Substitutions in a nanobody modelled against a ribbon-helix-helix protein

The target was a ribbon-helix-helix domain-containing protein from Alphaproteobacteria.

Target sequence: MGTSLKSHNVVVNGHRTSMRLEPEMWEALRDISLRENLSINQLCSLVNKVRDRSSLTSAVRVFALAYFRSVAANLDEPAPGHHSMTTPQPLDAALGLTRQQIVAERPQRPV

Starting nanobody, numbered sequentially along the chain: QVQLQESGGGLVQPGGSLRLSCAASGTQSFSGSAGWYRQAPGKERELVASIYASDVTLYAESVEGRFTISRDNVKNTLYLQMNSLKPEDTAMYYCRDMYRNSWGQGTQVTVSS

All structures and changes in binding described here are a computational model's predictions, and none was measured.

The first candidate carried S33D/Y52R. Binder S33, in CDR1, had hydrogen-bonded to target D92, while binder Y52, in CDR2, had rested against target L46, L91 and L95. Computed binding went down sharply, and the starting design was kept. The model could not place this binder reliably. An aspartate facing an aspartate and a charged arginine among leucines were both plausible causes.

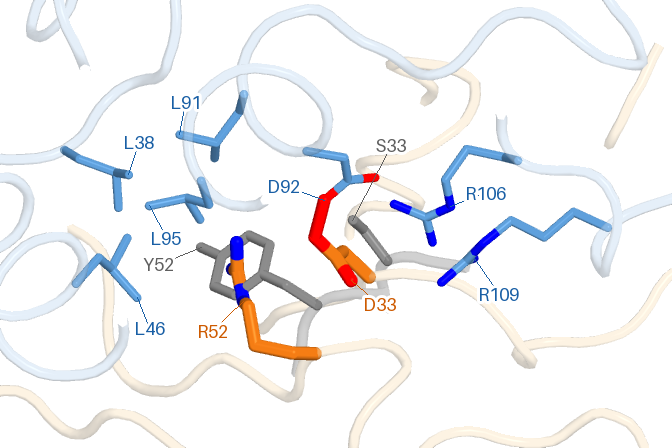
Y52R and S33D near target L46, L91, D92 and L95, with old side chains in gray, new ones in orange and target residues in blue. Only one of the repeated predictions is pictured each time, with dashes for its possible hydrogen bonds; the text follows the consensus of the predictions, so the two can differ.

The next candidate combined A53R/L58W/Y99R. In the binder, A53 had touched target D92 and hydrogen-bonded to it through its backbone, L58 had lain against target L38, Q42 and L46, and Y99 in CDR3 had contacted target T86 and hydrogen-bonded to its backbone. This candidate scored far below the starting design and was dropped. No dependable complex emerged. The added bulk at 53 or 58 may have crowded the interface, but no single substitution could be blamed.

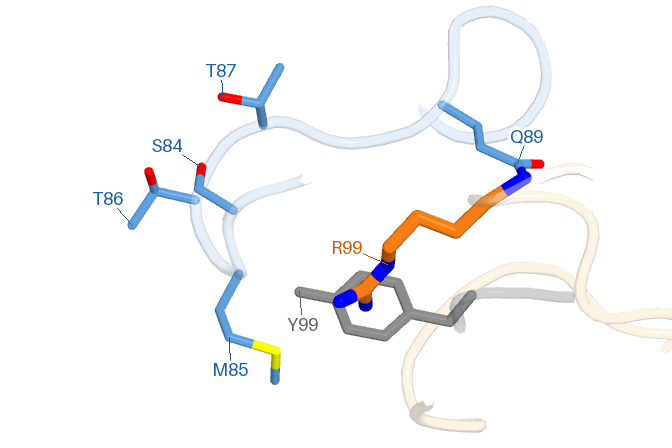
Y99R beside target M85, T86, T87 and Q89.

Y99A alone removed the ring and hydroxyl that had engaged target T86. Predicted binding was improved, making this the best design so far. The backbone of the new alanine formed a hydrogen bond to target Q89. A small side chain probably let CDR3 approach this target loop with its main chain.

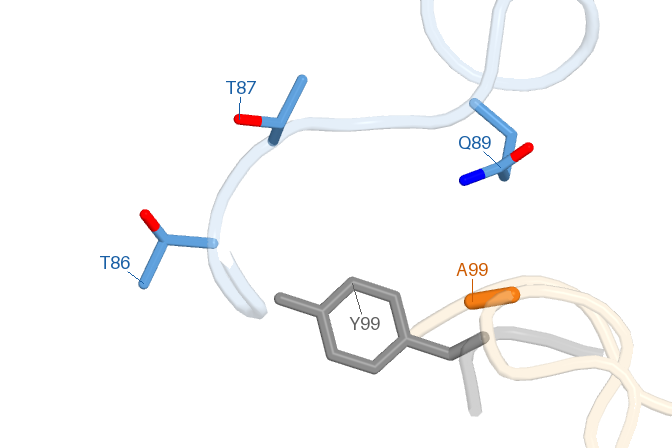
Y99A with target T86, T87 and Q89.

S54L was then added in CDR2, where the serine had made a backbone hydrogen bond to target R99. Computed binding went up, and the substitution was carried forward. The leucine lay against target V50 and R99 in place of that bond, and binder L58 gained contact with target L38. Covering a valine and the hydrocarbon stem of an arginine was likely worth more than the polar interaction.

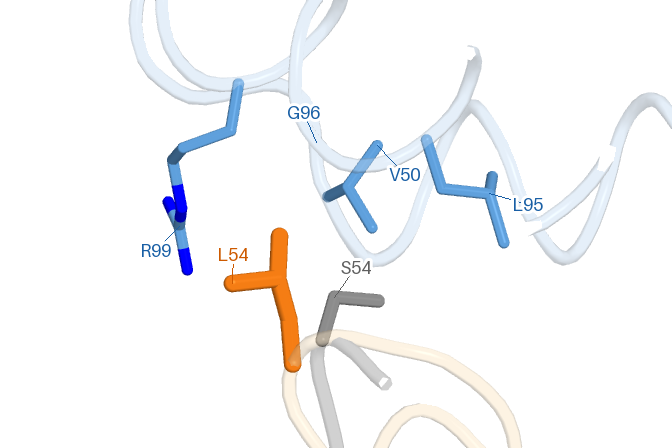
S54L among target V50, L95, G96 and R99.

S33Y/L58F introduced aromatic rings at two contact positions. Binder S33 had bonded to target D92 through both side chain and backbone, and binder L58 had touched target L38, Q42 and L46. The candidate was expected to be a much weaker binder than the best design so far and was set aside. Its position on the target was uncertain. Either ring may have been too large for its site.

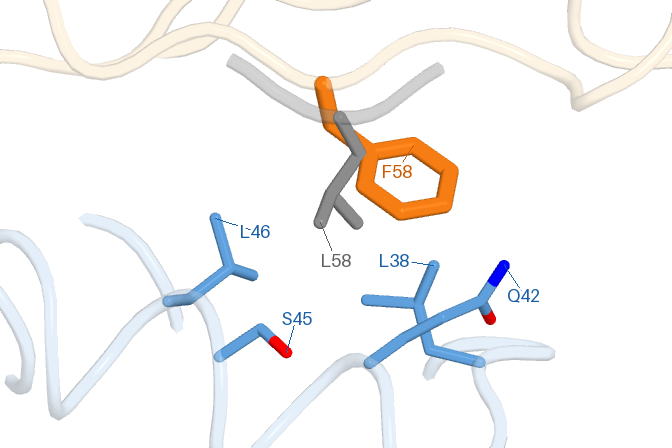
L58F next to target L38, Q42, S45 and L46.

R100T shortened a CDR3 side chain that had leaned on target M85. Predicted binding was essentially unchanged, and the arginine stayed. The threonine made no lasting contact with the target, suggesting that the contact with M85 contributed little.

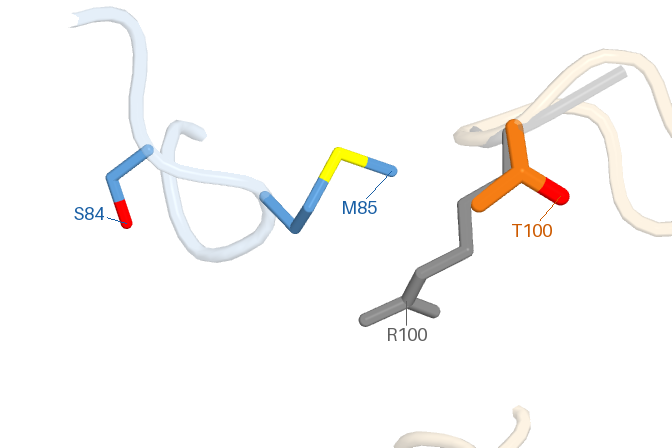
R100T near target S84 and M85.

In G32N/Y52V/R100S, the replaced glycine had grazed target D92, the tyrosine had covered target L46, L91 and L95, and the arginine had touched target M85. Predicted binding was greatly reduced, and none of the three was kept. The model found no convincing arrangement. Valine may have been too short to replace the ring at 52, although the other substitutions could also have contributed.

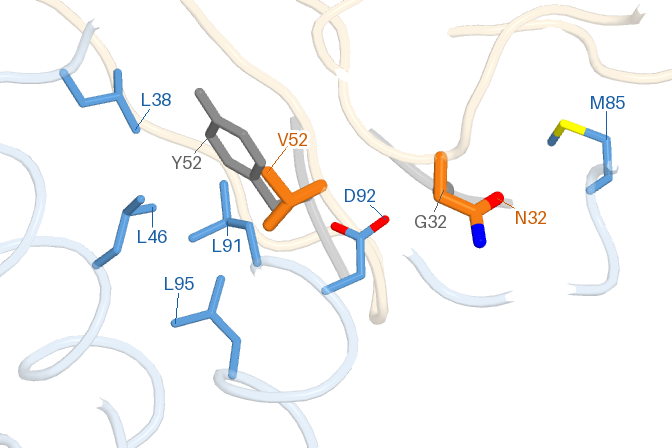
Y52V and G32N with target L46, L91, D92 and L95.

Y52E changed only the tyrosine facing those three target leucines. It was predicted to be very harmful and was discarded. Again, no reliable bound structure was obtained. This time the loss belonged to position 52, probably because a carboxylate is costly to bury among leucines and would also lie near target D92.

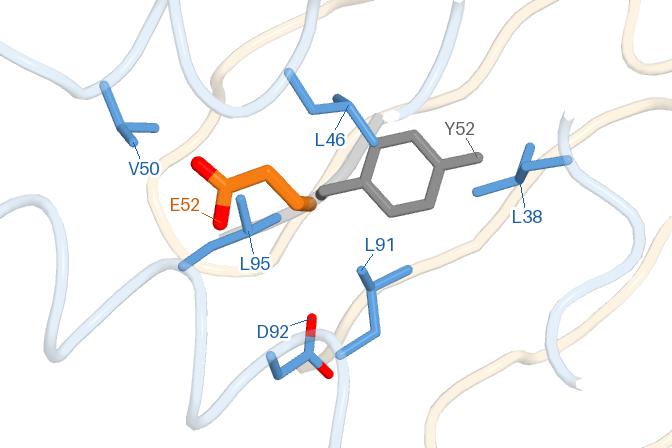
Y52E amid target L46, L91, D92 and L95.

A53S/L54D/A99R altered both CDR2 and CDR3. Binder A53 had touched and bonded to target D92, binder L54 had met target V50 and R99, and binder A99 had brushed target Q89. Computed binding fell steeply, so the best design so far stood. The complex could not be modelled with confidence. Putting a charge at 54 and restoring bulk at 99 may have undone the two earlier gains, though neither was tested separately.

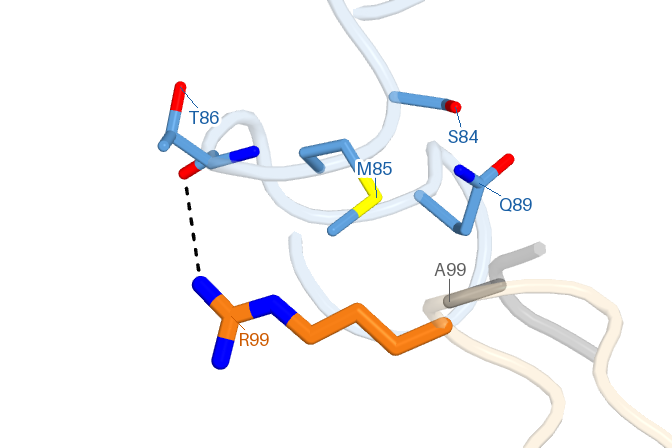
A99R beside target M85, T86 and Q89.

M98K replaced a CDR3 methionine that had no consistent contact with the target. The candidate scored about level with the best design so far and was not adopted. The lysine did form a salt bridge with target E36. Such a pair can yield little on its own, since both charges must give up some of their surrounding water.

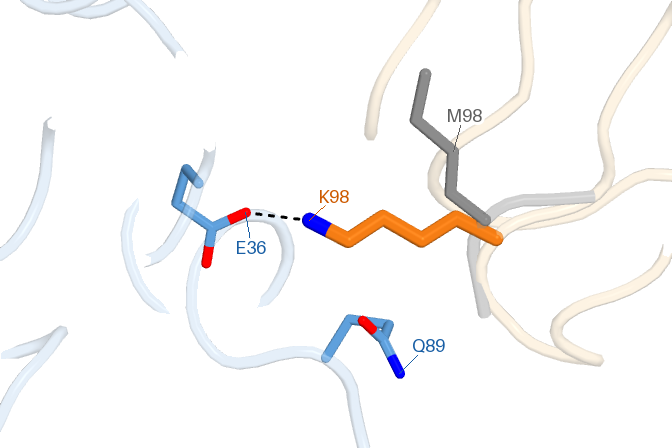
M98K with target E36 and Q89.

R100V exchanged the arginine touching target M85 for a short hydrophobic residue. It was predicted to be harmless but offered no gain, and the arginine was retained. Like threonine, valine did not engage the target, again suggesting that this contact was dispensable.

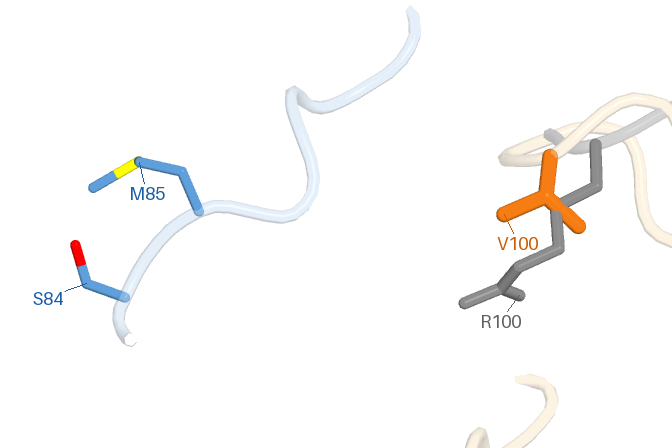
R100V near target S84 and M85.

G32E/M98K paired a substitution at the CDR1 glycine that grazed target D92 with lysine in place of the noncontacting methionine. This candidate was expected to be a stronger binder and became the best design so far. Binder K98 again formed a salt bridge with target E36. Binder E32 pressed against target D92 despite their like charges, while binder S33 lost its backbone bond to that residue. Since M98K alone had been neutral, the gain appeared to require G32E, by itself or together with the lysine. The contacts did not readily explain it.

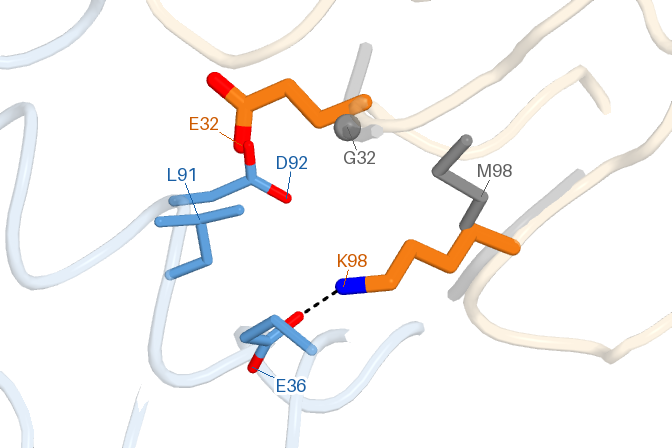
G32E and M98K with target E36, L91 and D92.

V56A trimmed a CDR2 valine that had sat against target L46, K49 and V50. Computed binding hardly moved, and the valine was kept at this stage. The alanine only skimmed the same residues, so close contact here seemed to matter little.

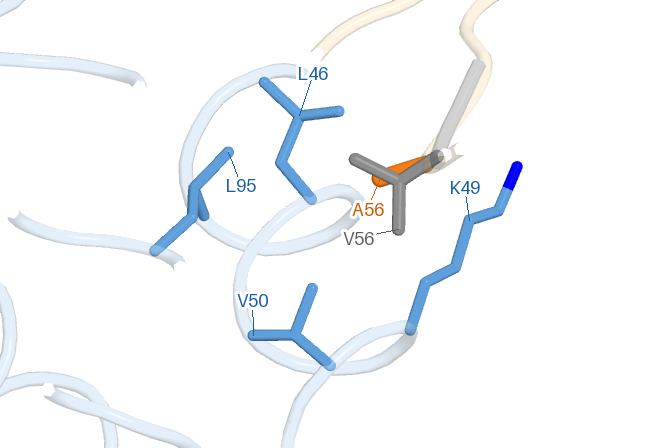
V56A facing target L46, K49 and V50.

S31R/Y52H/V56A combined that trimming with substitutions at a CDR1 serine lacking regular target contact and at the tyrosine covering target L46, L91 and L95. The candidate scored above the best design so far and replaced it. Binder H52 kept contact only with target L46, A56 touched the target lightly, and R31 formed no persistent contact. Elsewhere, binder E32 and K98 both reached target Q89, and binder S33 recovered its backbone bond to target D92. A smaller ring at 52 may have let the other loops settle closer. V56A alone had been neutral, but the roles of S31R and Y52H could not be separated.

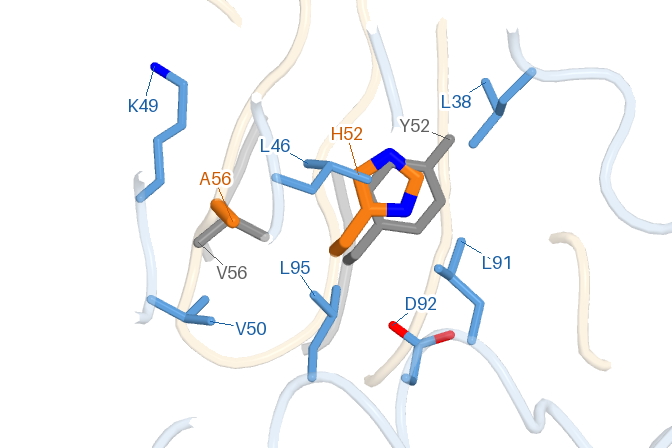
Y52H and V56A with target L46, K49, V50, L91 and L95.

R100G removed the side chain of the arginine, which by then rested on target T86. Predicted binding was reduced, and the substitution was rejected. The glycine did not engage the target, binder K98 and A99 lost contact with target Q89, and A99 also lost a main-chain hydrogen bond with the backbone of target T87. Because threonine and valine had been tolerated, albeit in an earlier design, glycine's flexibility was a likelier cause than the missing arginine contact.

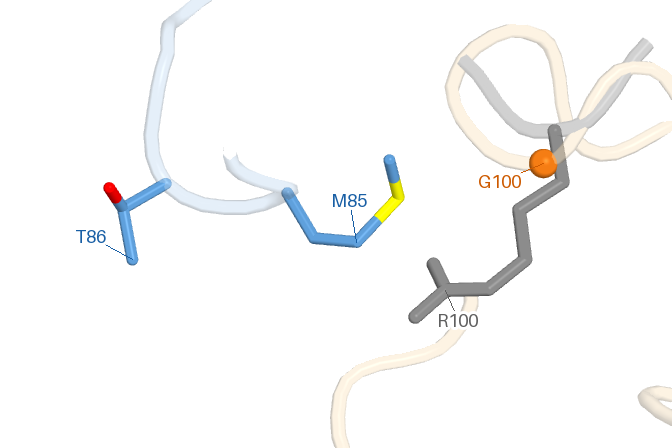
R100G beside target M85 and T86.

K98R kept the positive charge of the lysine, which had paired with target E36 and touched target Q89. Computed binding went down, so lysine remained. The arginine held the salt bridge and added a hydrogen bond to the backbone of target E36, but no longer touched Q89. Binder A99 lost its backbone bond with target T87, and binder R100 left target T86. The larger charged group apparently drew CDR3 away from the target loop.

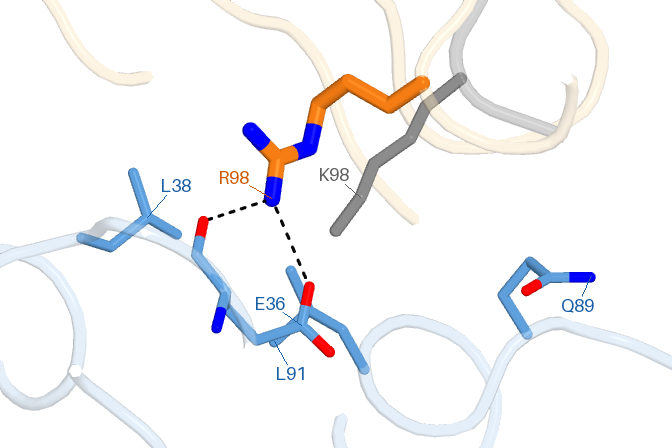
K98R among target E36, L38, Q89 and L91.

L58M placed an unbranched side chain where leucine had contacted target L38, Q42 and L46. The result was expected to be a weaker binder and was not carried forward. Methionine still met L38 and Q42 but lost L46, suggesting that leucine's branched shape filled this site better.

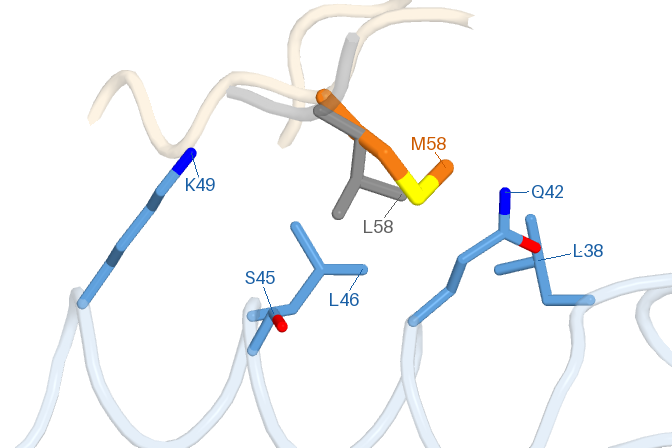
L58M with target L38, Q42 and L46.

R100Y put an aromatic ring in place of the arginine lying on target T86. Predicted binding was about the same, and the arginine was left in place. The tyrosine touched target M85 and T86, and binder A99 also gained contact with T86. These additions brought no clear benefit, consistent with a peripheral position that accepted varied side chains.

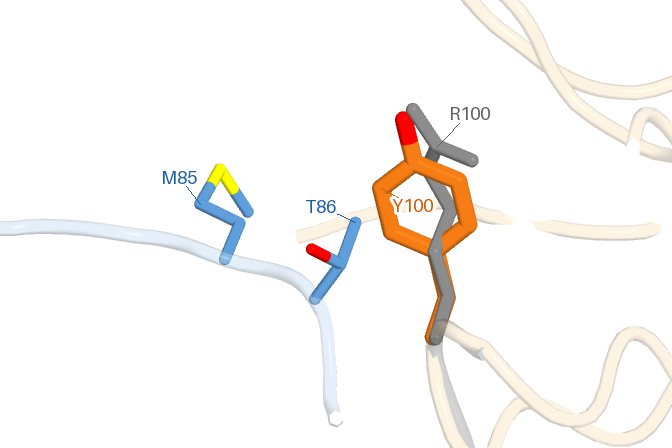
R100Y next to target M85 and T86.

The best design overall carried S31R/G32E/Y52H/S54L/V56A/M98K/Y99A. It scored far above the starting nanobody, and its interface was modelled with confidence.

Final sequence: QVQLQESGGGLVQPGGSLRLSCAASGTQSFRESAGWYRQAPGKERELVASIHALDATLYAESVEGRFTISRDNVKNTLYLQMNSLKPEDTAMYYCRDKARNSWGQGTQVTVSS

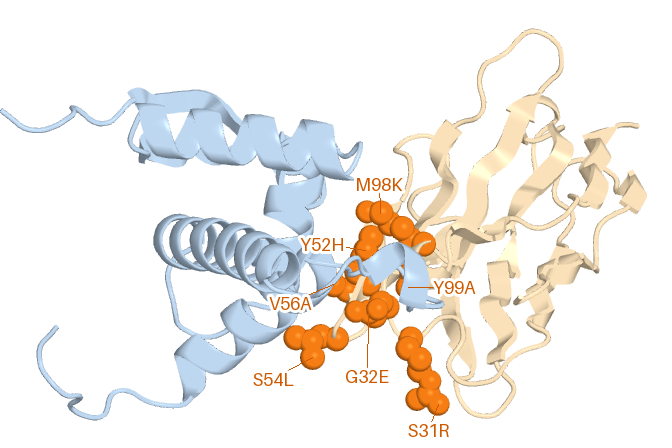
The final complex, with the target in pale blue, the binder in pale orange and side chains that differ from the start as orange spheres.

The predictions favored a binder whose CDR2 covered the target's hydrophobic helical surface with well-fitted side chains. This meant leucine at 54 against target V50 and R99, leucine rather than methionine at 58 against target L38, Q42 and L46, and histidine or tyrosine at 52 against target L46. Position 56 accepted valine or alanine. Target D92 was held by hydrogen bonds from binder S33 and the backbone of binder A53, both small residues. Glutamate at 32 was favored alongside K98, although its nearby like charge makes it a poor general rule.

In CDR3, the predictions favored lysine at 98 to reach target E36 and Q89, and alanine at 99, whose backbone bonded with that of target T87. Position 100 tolerated several side chains. The clearest things to avoid were glutamate at 52, methionine at 58, arginine at 98 and glycine at 100. Bulky residues at 33, 53 or 58, aspartate at 33 or 54, arginine or valine at 52, and arginine at 99 were also suspect, but appeared only in combinations. Extra contacts alone did not raise computed binding, and the two CDR3 substitutions that broke the backbone bond to target T87 both lowered it.